A patch of leucines, valines and isoleucines gives a binder plenty of greasy surface to bury, but few directional bonds to fix its position. That is the problem posed by this site on a bacterial DUF4252 domain-containing protein, where nonpolar side chains from a sheet and nearby helices lie alongside charged ones.

The target sequence: MALAAVISAPAVRAGELDAVFNEFKNRPNVEYVKVPKWLVKLGGLSADIGAEPLAGKVEGVKVLSMSDASKADKARFDNRFSKAASSLDEMLRVNDGGDKVTILTRKDGDKYRNIYILATDSSQCTLVEISGKFTADDIREMVNKND

The starting design, a 72-residue minibinder: DDDEEIALLILAYLLAILRAFGINDEFLFRRLRKILRKYFRPDPDDGTIKFTYPKGKLEFRIDEDGRLYIRR

The two are predicted to dock like this:
């Protein structure tokens, strides 16, 4: 019986790119910000910027910004990101003269679970995770509310 | 398709979300604005950016302080 192998990973709560965030978040050329759920709820009480409807669906935000990366560090990041993101669904890919933006999600029926945004160039990147569950109508409703 | 339209809406709202939580990252903001301007043509008089998707209309305005205003 070999049931002892998977003890530390109730991965149901882990984001698909957590390994990428965890590897890079403590590096000296990296800024990492995590907005926990309780702080999202506080921010959602502020109605002055028009983000309130989405904030009600958001469970957390992670932002990792890597600057001035060596070629080796950038290649490692790109490789780790590509491997971790291989199971995700691509919503958008833009490449303009080496400036690249990619948006990924895990689709769960008609819902988008967790939204990941990677903005990158040859030596820099910012990776964003917006945790939560969103329908297309959830996101479209924000447009109507700001009207 | 729907995914692409929703992705563009998410990018527009990402700027507002980051400001709501006090995340001030000019590298990210500059790139997001650059990409959004590439997909949306700003009005030459007031800088309003318009995007029409199959089920509606989305307008953006980015002021000189970098604040994003979104309207239908």
């Amino acid at each position: 019986m070999a049931l002892a192998a998977v003890i530390s990973a109730p991965a149901v709560r882990a984001g698909e790119l957590d390994a990428v965030f965890n590897e890079f978040k403590n590096r000296p050329n990296v800024e990492y910000v995590k907005v926990p759920k309780w702080l999202v709820k506080l921010g959602g009480l502020s109605a002055d910027i028009g983000a309130e409807p989405l904030a009600g669906k958001v469970e957390g935000v992670k932002v990792l910004s890597m600057s001035d990366a060596s070629k080796a560090d950038k290649a490692r990041f790109d490789n780790r990101f590509s491997k971790a993101a291989s199971s995700l669904d691509e919503m958008l890919r833009v490449n303009d003269g080496g400036d690249k933006v990619t948006i990924l999600t895990r689709k769960d029926g008609d819902k988008y679970r967790n939204i990941y945004i990677l903005a990158t160039d040859s030596s820099q990147c910012t990776l964003v995770e917006i945790s939560g569950k969103f329908t297309a109508d959830d996101i479209r409703e924000m447009v109507n509310k700001n009207d | 398709d729907d995914d692409e339209e929703i992705a563009l809406l998410i990018l527009a709202y990402l700027l507002a979300i980051l400001r709501a939580f006090g995340i001030n990252d000019e590298f990210l903001f500059r790139r997001l604005r650059k990409i959004l301007r590439k997909y949306f043509r700003p009005d030459p008089d007031d800088g309003t950016i318009k995007f029409t998707y199959p089920k509606g209309k989305l307008e953006f305005r980015i002021d000189e302080d970098g604040r994003l205003y979104i309207r239908r």

All the structures and binding effects here are computed, not measured, and they may be mistaken. Each mutant is made from the best design so far, the incumbent, and its swaps are kept only if it takes over that role.

## Mutant 1: I10W

I10W is expected to have no real effect on affinity. In the binder's first helix, Ile10 sits against the target's Ile115 and Ile139. Tryptophan keeps Ile115 and trades Ile139 for Leu54, Ile130 and Phe134. The pocket appears to have room for a large ring without rewarding it.

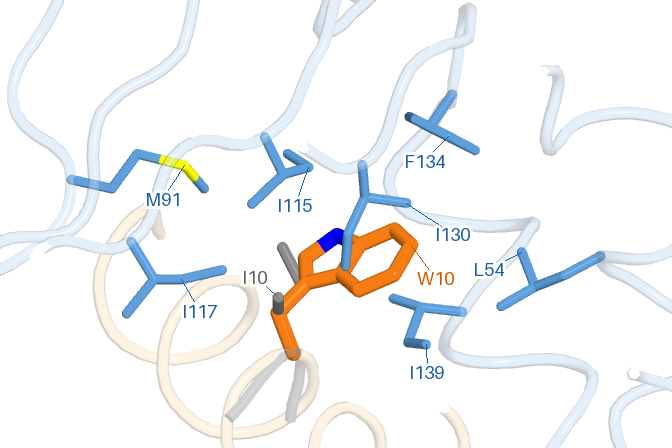
I10W near target Leu54, Ile115, Ile130, Phe134 and Ile139, with the old side chain gray, the new one orange and the target's residues blue. Only one of the repeated predictions is pictured each time, with dashes for its possible hydrogen bonds; a bond that most other predictions lack is treated as absent in the text.

## Mutant 2: L28N

For L28N, the predicted consequence is a loss of binding. Leu28, in the binder's second helix, rests on Thr126 of the target's sheet. The mutant cannot be placed reliably, so its contacts are unknown, but burying a polar amide where leucine sat is plausibly costly.

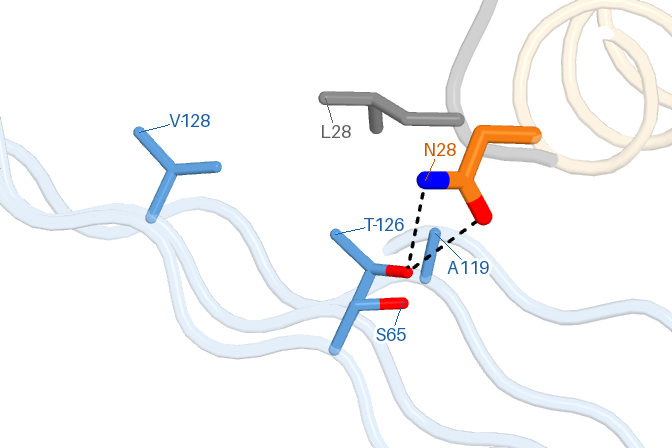
L28N beside target Ser65, Ala119, Thr126 and Val128.

## Mutant 3: L8V

Once L8V is made, the binder should grip about as tightly as the incumbent, by prediction. Leu8, in the first helix, only grazes the target's Leu92, and the shorter valine makes no lasting contact. There seems to be little here to lose.

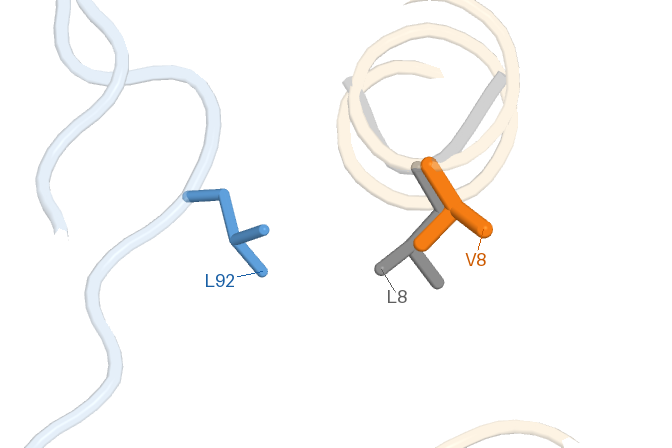
L8V next to target Leu92.

## Mutant 4: D2N, E4Y, R31Y

The computed verdict on D2N, E4Y and R31Y is an impaired binder. Near the binder's N-terminus, Asn2 reduces a salt bridge with target Arg140 to a hydrogen bond, while Tyr4 touches target Leu92 as glutamate did. In the second helix, Tyr31 gives up arginine's salt bridge to target Asp121 and hydrogen-bonds to the target backbone from Asp99 to Val101. The new contacts bring no net benefit, though no single swap can be blamed.

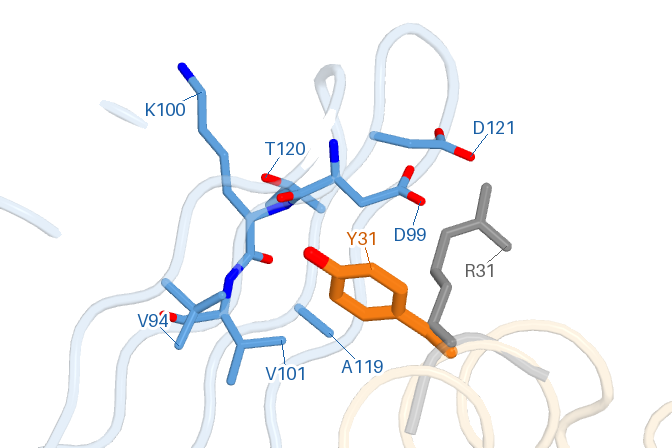
R31Y among target Asp99, Lys100, Val101, Ala119 and Asp121.

## Mutant 5: K38Y

Given K38Y, the binder is predicted to bind much as before. Lys38, late in the second helix, just brushes the target's Asp96, and tyrosine finds no stable partner. The position is probably too peripheral to matter much.

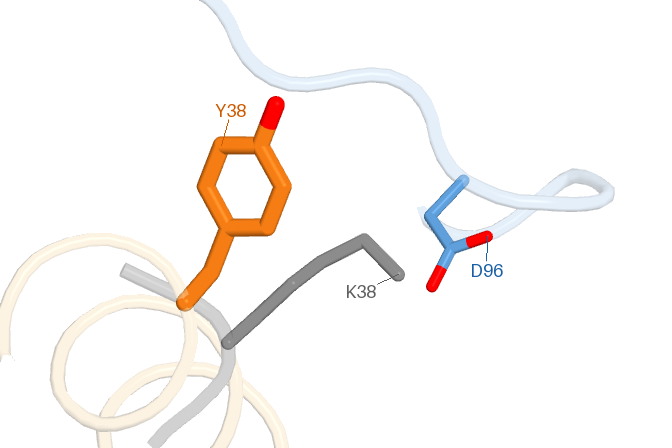
K38Y near target Asp96.

## Mutant 6: I6Y, I35E

What I6Y and I35E do in the model is sharply reduce binding. The binder's Ile6 nestles among target Met91, Tyr112, Ala136, Ile139 and Arg140, while its Ile35 covers target Val94 and Val101. No trustworthy complex emerges for the mutant. Tyrosine may crowd the first pocket, glutamate may put a charge against the valines, or both.

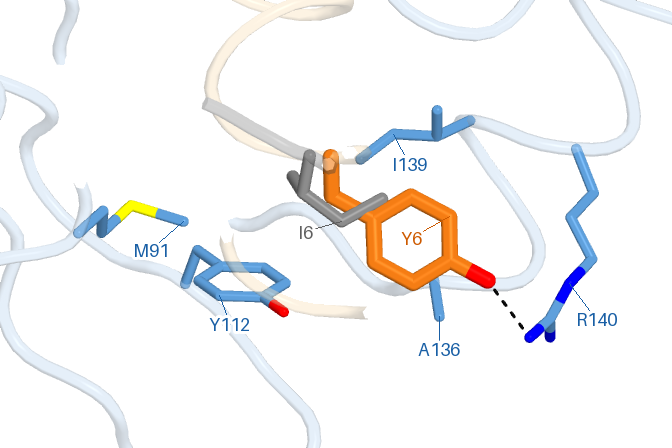
I6Y surrounded by target Met91, Tyr112, Ala136, Ile139 and Arg140.

## Mutant 7: D3L, E5Q, Y39V

The expected effect of D3L, E5Q and Y39V on affinity is detrimental. The binder's Asp3 forms a salt bridge with target Lys107 and a hydrogen bond with Tyr112, neither of which leucine can make. Its Glu5 only skims target Arg140, and its Tyr39 leans on target Val94. The mutant's placement is too uncertain to show which change matters.

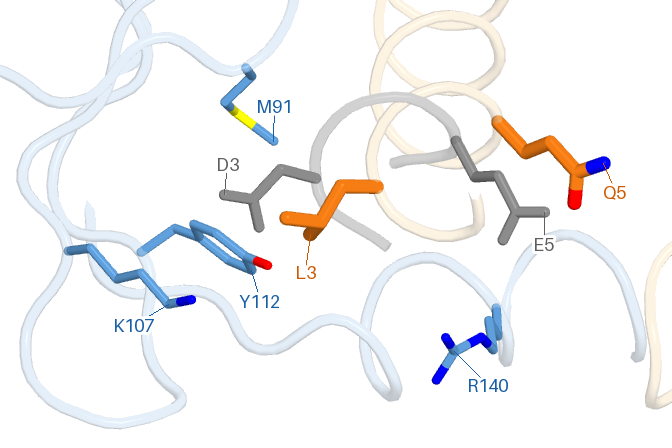
D3L and E5Q near target Met91, Lys107, Tyr112 and Arg140.

## Mutant 8: D25F, I35V

D25F with I35V brings a predicted gain in binding, and this mutant becomes the incumbent. In the loop between the binder's helices, Phe25 drops aspartate's hydrogen bond to target Ser65 without settling on a new partner. Val35 retains the target's Val94 and Val101 and adds Asp99 and Lys100. A smaller nonpolar side chain may let the second helix sit closer, but the two swaps cannot be separated.

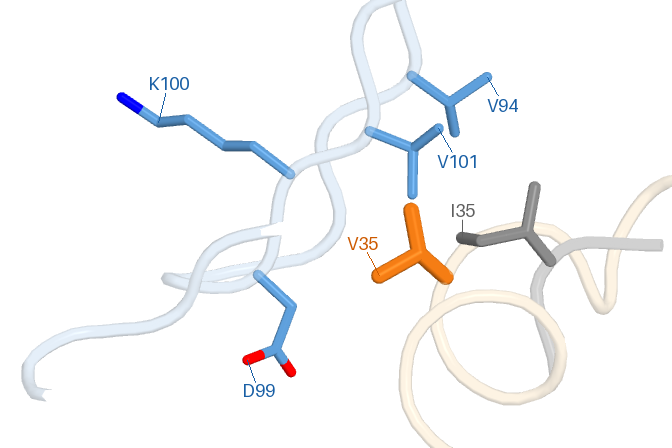
I35V against target Val94, Asp99, Lys100 and Val101.

## Mutant 9: Y13F

With Y13F in place, the modelled grip is about as tight as the incumbent's. Tyr13, in the first helix, lies against target Ala51, Leu54 and Met142. Phenylalanine keeps these and adds Ala55 and Val58. The ring seems to do the work, leaving the hydroxyl dispensable.

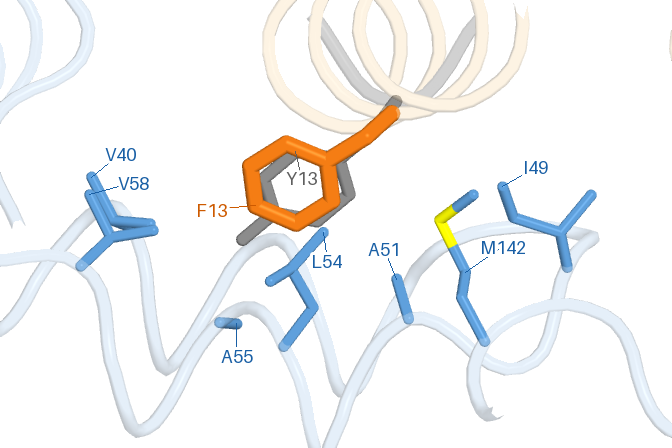
Y13F among target Ala51, Leu54, Ala55, Val58 and Met142.

## Mutant 10: A20R

A20R is judged an improved binder by prediction, and takes over as the incumbent. Ala20, near the end of the first helix, hardly reaches the target's Ser46. Arginine forms a salt bridge with target Asp48 and lies along Ile49, which the binder's Ile17 now touches too. Arginine probably suits this spot because its long stalk covers nonpolar surface while its tip meets an acid.

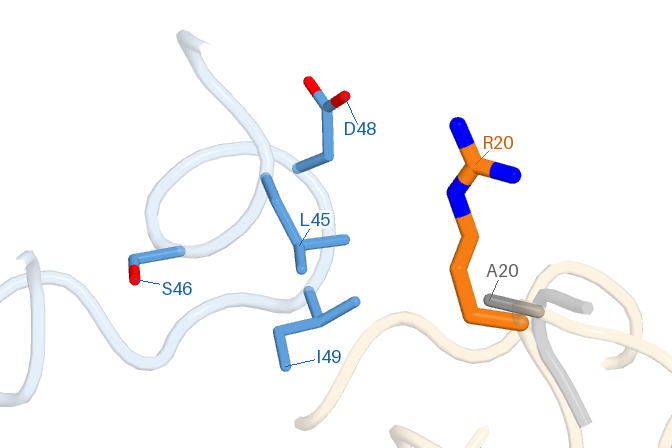
A20R beside target Ser46, Asp48 and Ile49.

## Mutant 11: L68H, I70S

If the binder is given L68H and I70S, it is expected to bind far worse. Both sit in its third strand. Leu68 makes a backbone-to-backbone hydrogen bond with target Ile49, and histidine still bonds to that backbone. Ile70 covers target Met142, Val143 and Asn146, whereas serine manages only glancing contact with Asn146 and Asp147. The binder's Arg20 also loses its salt bridge, suggesting a disturbance that spreads beyond the strand.

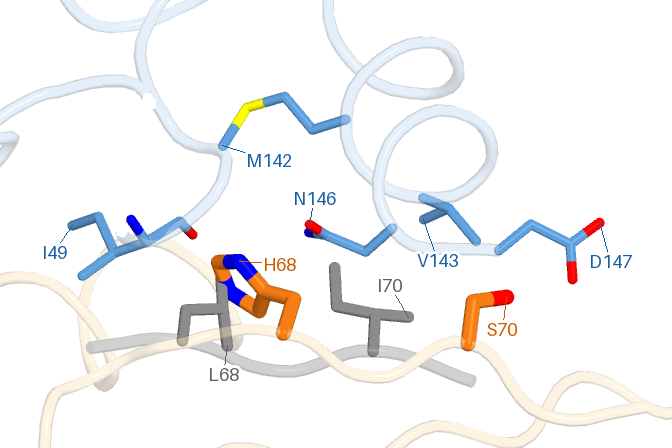
I70S and L68H near target Ile49, Met142, Val143, Asn146 and Asp147.

## Mutant 12: F21H, K34R, L58R

Together, F21H, K34R and L58R lower predicted binding. Phe21, closing the first helix, touches target Val35, Leu39 and Leu45; the more polar histidine holds only Leu39, hydrogen-bonding to its backbone. The binder's Arg34 keeps lysine's salt bridge to target Asp99 and adds Asp121, while its Arg58 stays on target Val143. The Arg20 bridge breaks again. Lost nonpolar cover may outweigh the extra charge pairing.

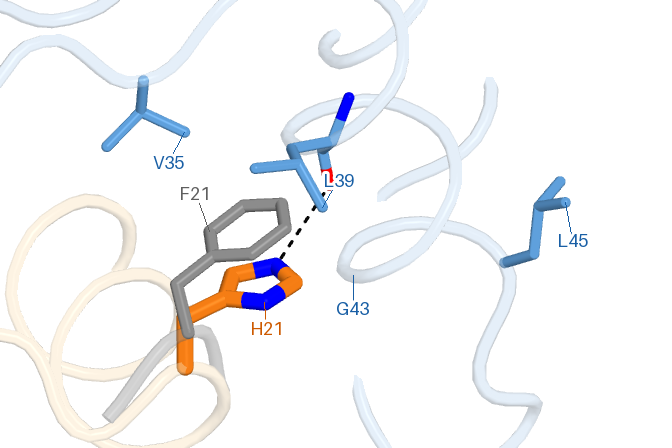
F21H by target Val35, Leu39, Gly43 and Leu45.

## Mutant 13: L9A, L14Y, Y69W

The computed effect of L9A, L14Y and Y69W on affinity is strongly detrimental. In the first helix, Leu9 covers target Ile139, Met142 and Val143, which alanine scarcely reaches. Tyr14 keeps leucine's contacts with target Val128 and Ile130 and adds Val61, but brings a hydroxyl into oily surroundings. Binder position 69 only grazes target Asn146 with either ring. The helix swaps are the likelier culprits, though neither is tested alone.

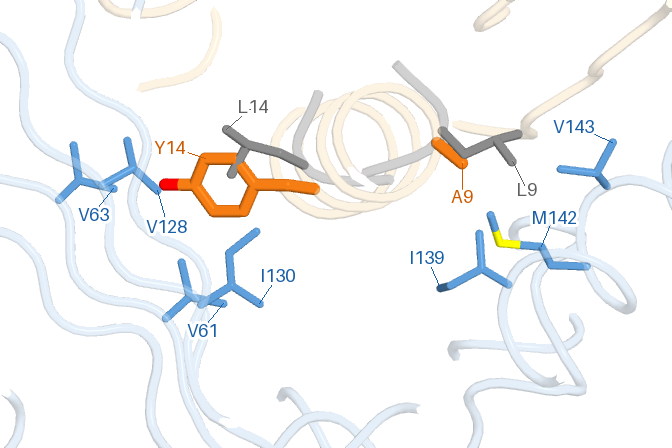
L14Y and L9A facing target Val61, Val128, Ile130, Ile139, Met142 and Val143.

## Mutant 14: D3M, I10L, V35R

D3M, I10L and V35R add up to a predicted loss of binding. The binder's Met3 and Leu10 keep their predecessors' partners: target Met91 for the former, Ile115 and Ile139 for the latter. Arg35 leaves target Val94 and forms salt bridges with Asp99 and Asp121, while the binder's Arg31 loses its own bridge to Asp99. The arginines may be competing for that acid at the expense of a nonpolar contact.

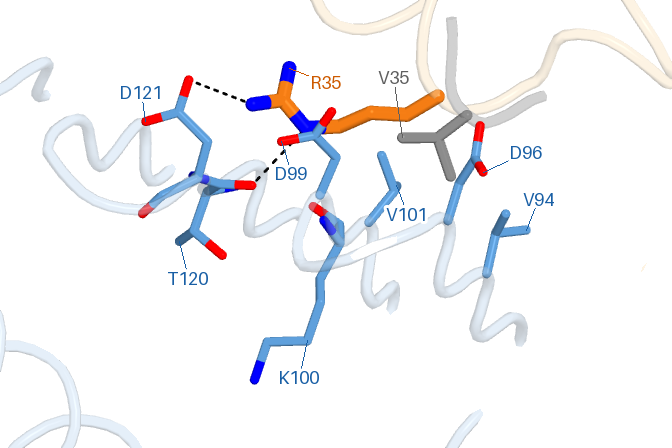
V35R among target Val94, Asp99, Val101, Thr120 and Asp121.

## Mutant 15: F27I, L68Y

Once F27I and L68Y are made, the modelled grip is much looser than the incumbent's. Phe27, in the second helix, spreads across target Gln124, Cys125 and Thr126, but isoleucine only brushes Gln124. The binder's Tyr68 meets target Met142 and Asn146 and loses the backbone bond to Ile49. As in the mutant carrying L68H, binder positions 17 and 20 let go of target Ile49, hinting that a ring at 68 unsettles this edge.

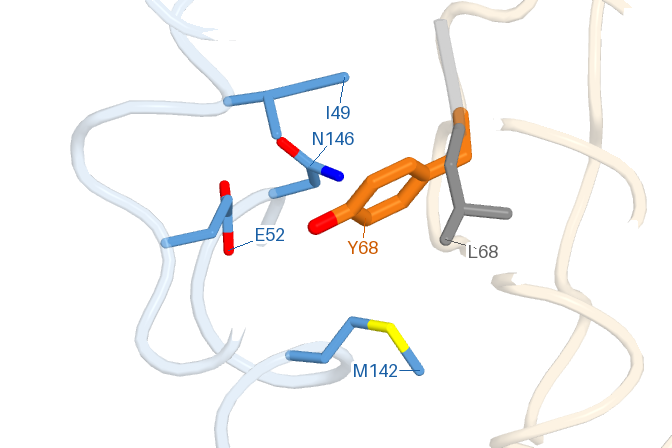
L68Y near target Ile49, Glu52, Met142 and Asn146.

## Mutant 16: D3V, I17L, R31Q

The predicted verdict on D3V, I17L and R31Q is an improved binder, which becomes the incumbent. In the first helix, Val3 stays on target Met91, and Leu17 keeps target Ile49 while reaching Val61. Gln31 exchanges arginine's salt bridges to target Asp99 and Asp121 for hydrogen bonds to Asp99 and the Thr120 backbone. The binder's Phe25 now settles onto target Val33 and Val63. Better nonpolar fit may explain the gain, but the credit belongs to the trio.

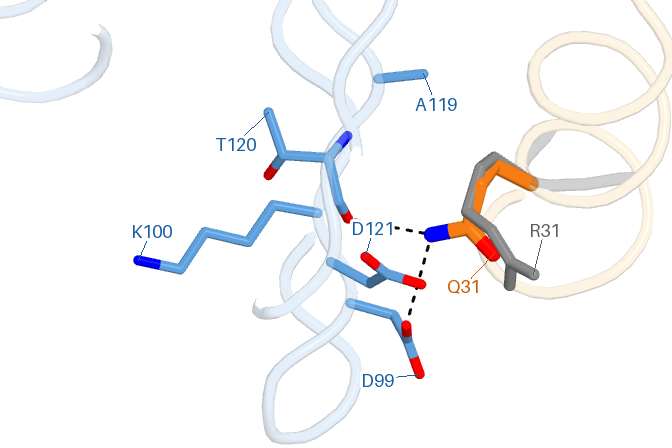
R31Q beside target Asp99, Ala119, Thr120 and Asp121.

## What the target wants

Mutant 16 is the best design overall. It carries D3V, I17L, A20R, D25F, R31Q and I35V, and is predicted to bind far better than the start, with a confidently modelled interface.

Its sequence: DDVEEIALLILAYLLALLRRFGINFEFLFRQLRKVLRKYFRPDPDDGTIKFTYPKGKLEFRIDEDGRLYIRR

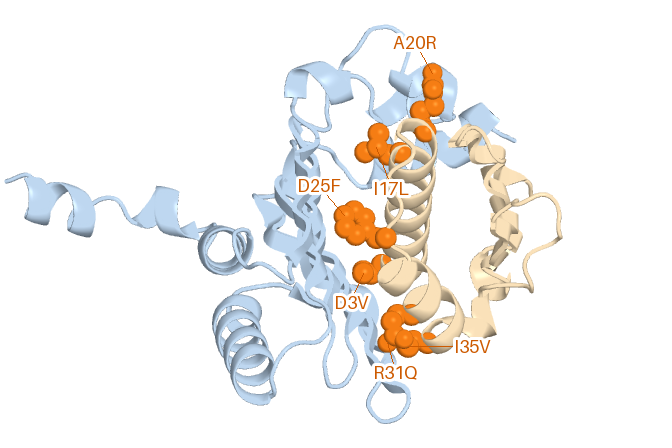
The final complex, with the target pale blue, the binder pale orange and the side chains that differ from the start as orange spheres.

The predictions favor a continuous nonpolar face on the binder's first helix: aliphatic side chains at 6, 9, 14 and 17, a hydrophobe at 10, where isoleucine and tryptophan both serve, and aromatic rings at 13 and 21. Along the target's sheet, they favor phenylalanine at binder positions 25 and 27, leucine at 28 and a small nonpolar residue at 35. The binder's Leu68 and Ile70 hold the edge by target Ile49 and Val143. Many of these preferences rest on combined swaps and are tentative.

Polar groups fare best at the rim. Arginine at binder position 20, paired with target Asp48, is the only lone swap predicted to help, and the binder's Gln31 and Lys34 both meet target Asp99. Binder positions 8 and 38 appear to matter little.

The predictions argue against asparagine at binder position 28 and, less directly, against charge at 35, rings at 68 and shrinking the side chains at 9, 27 or 70. Above all, they discourage giving up nonpolar contact to gain a salt bridge or hydrogen bond.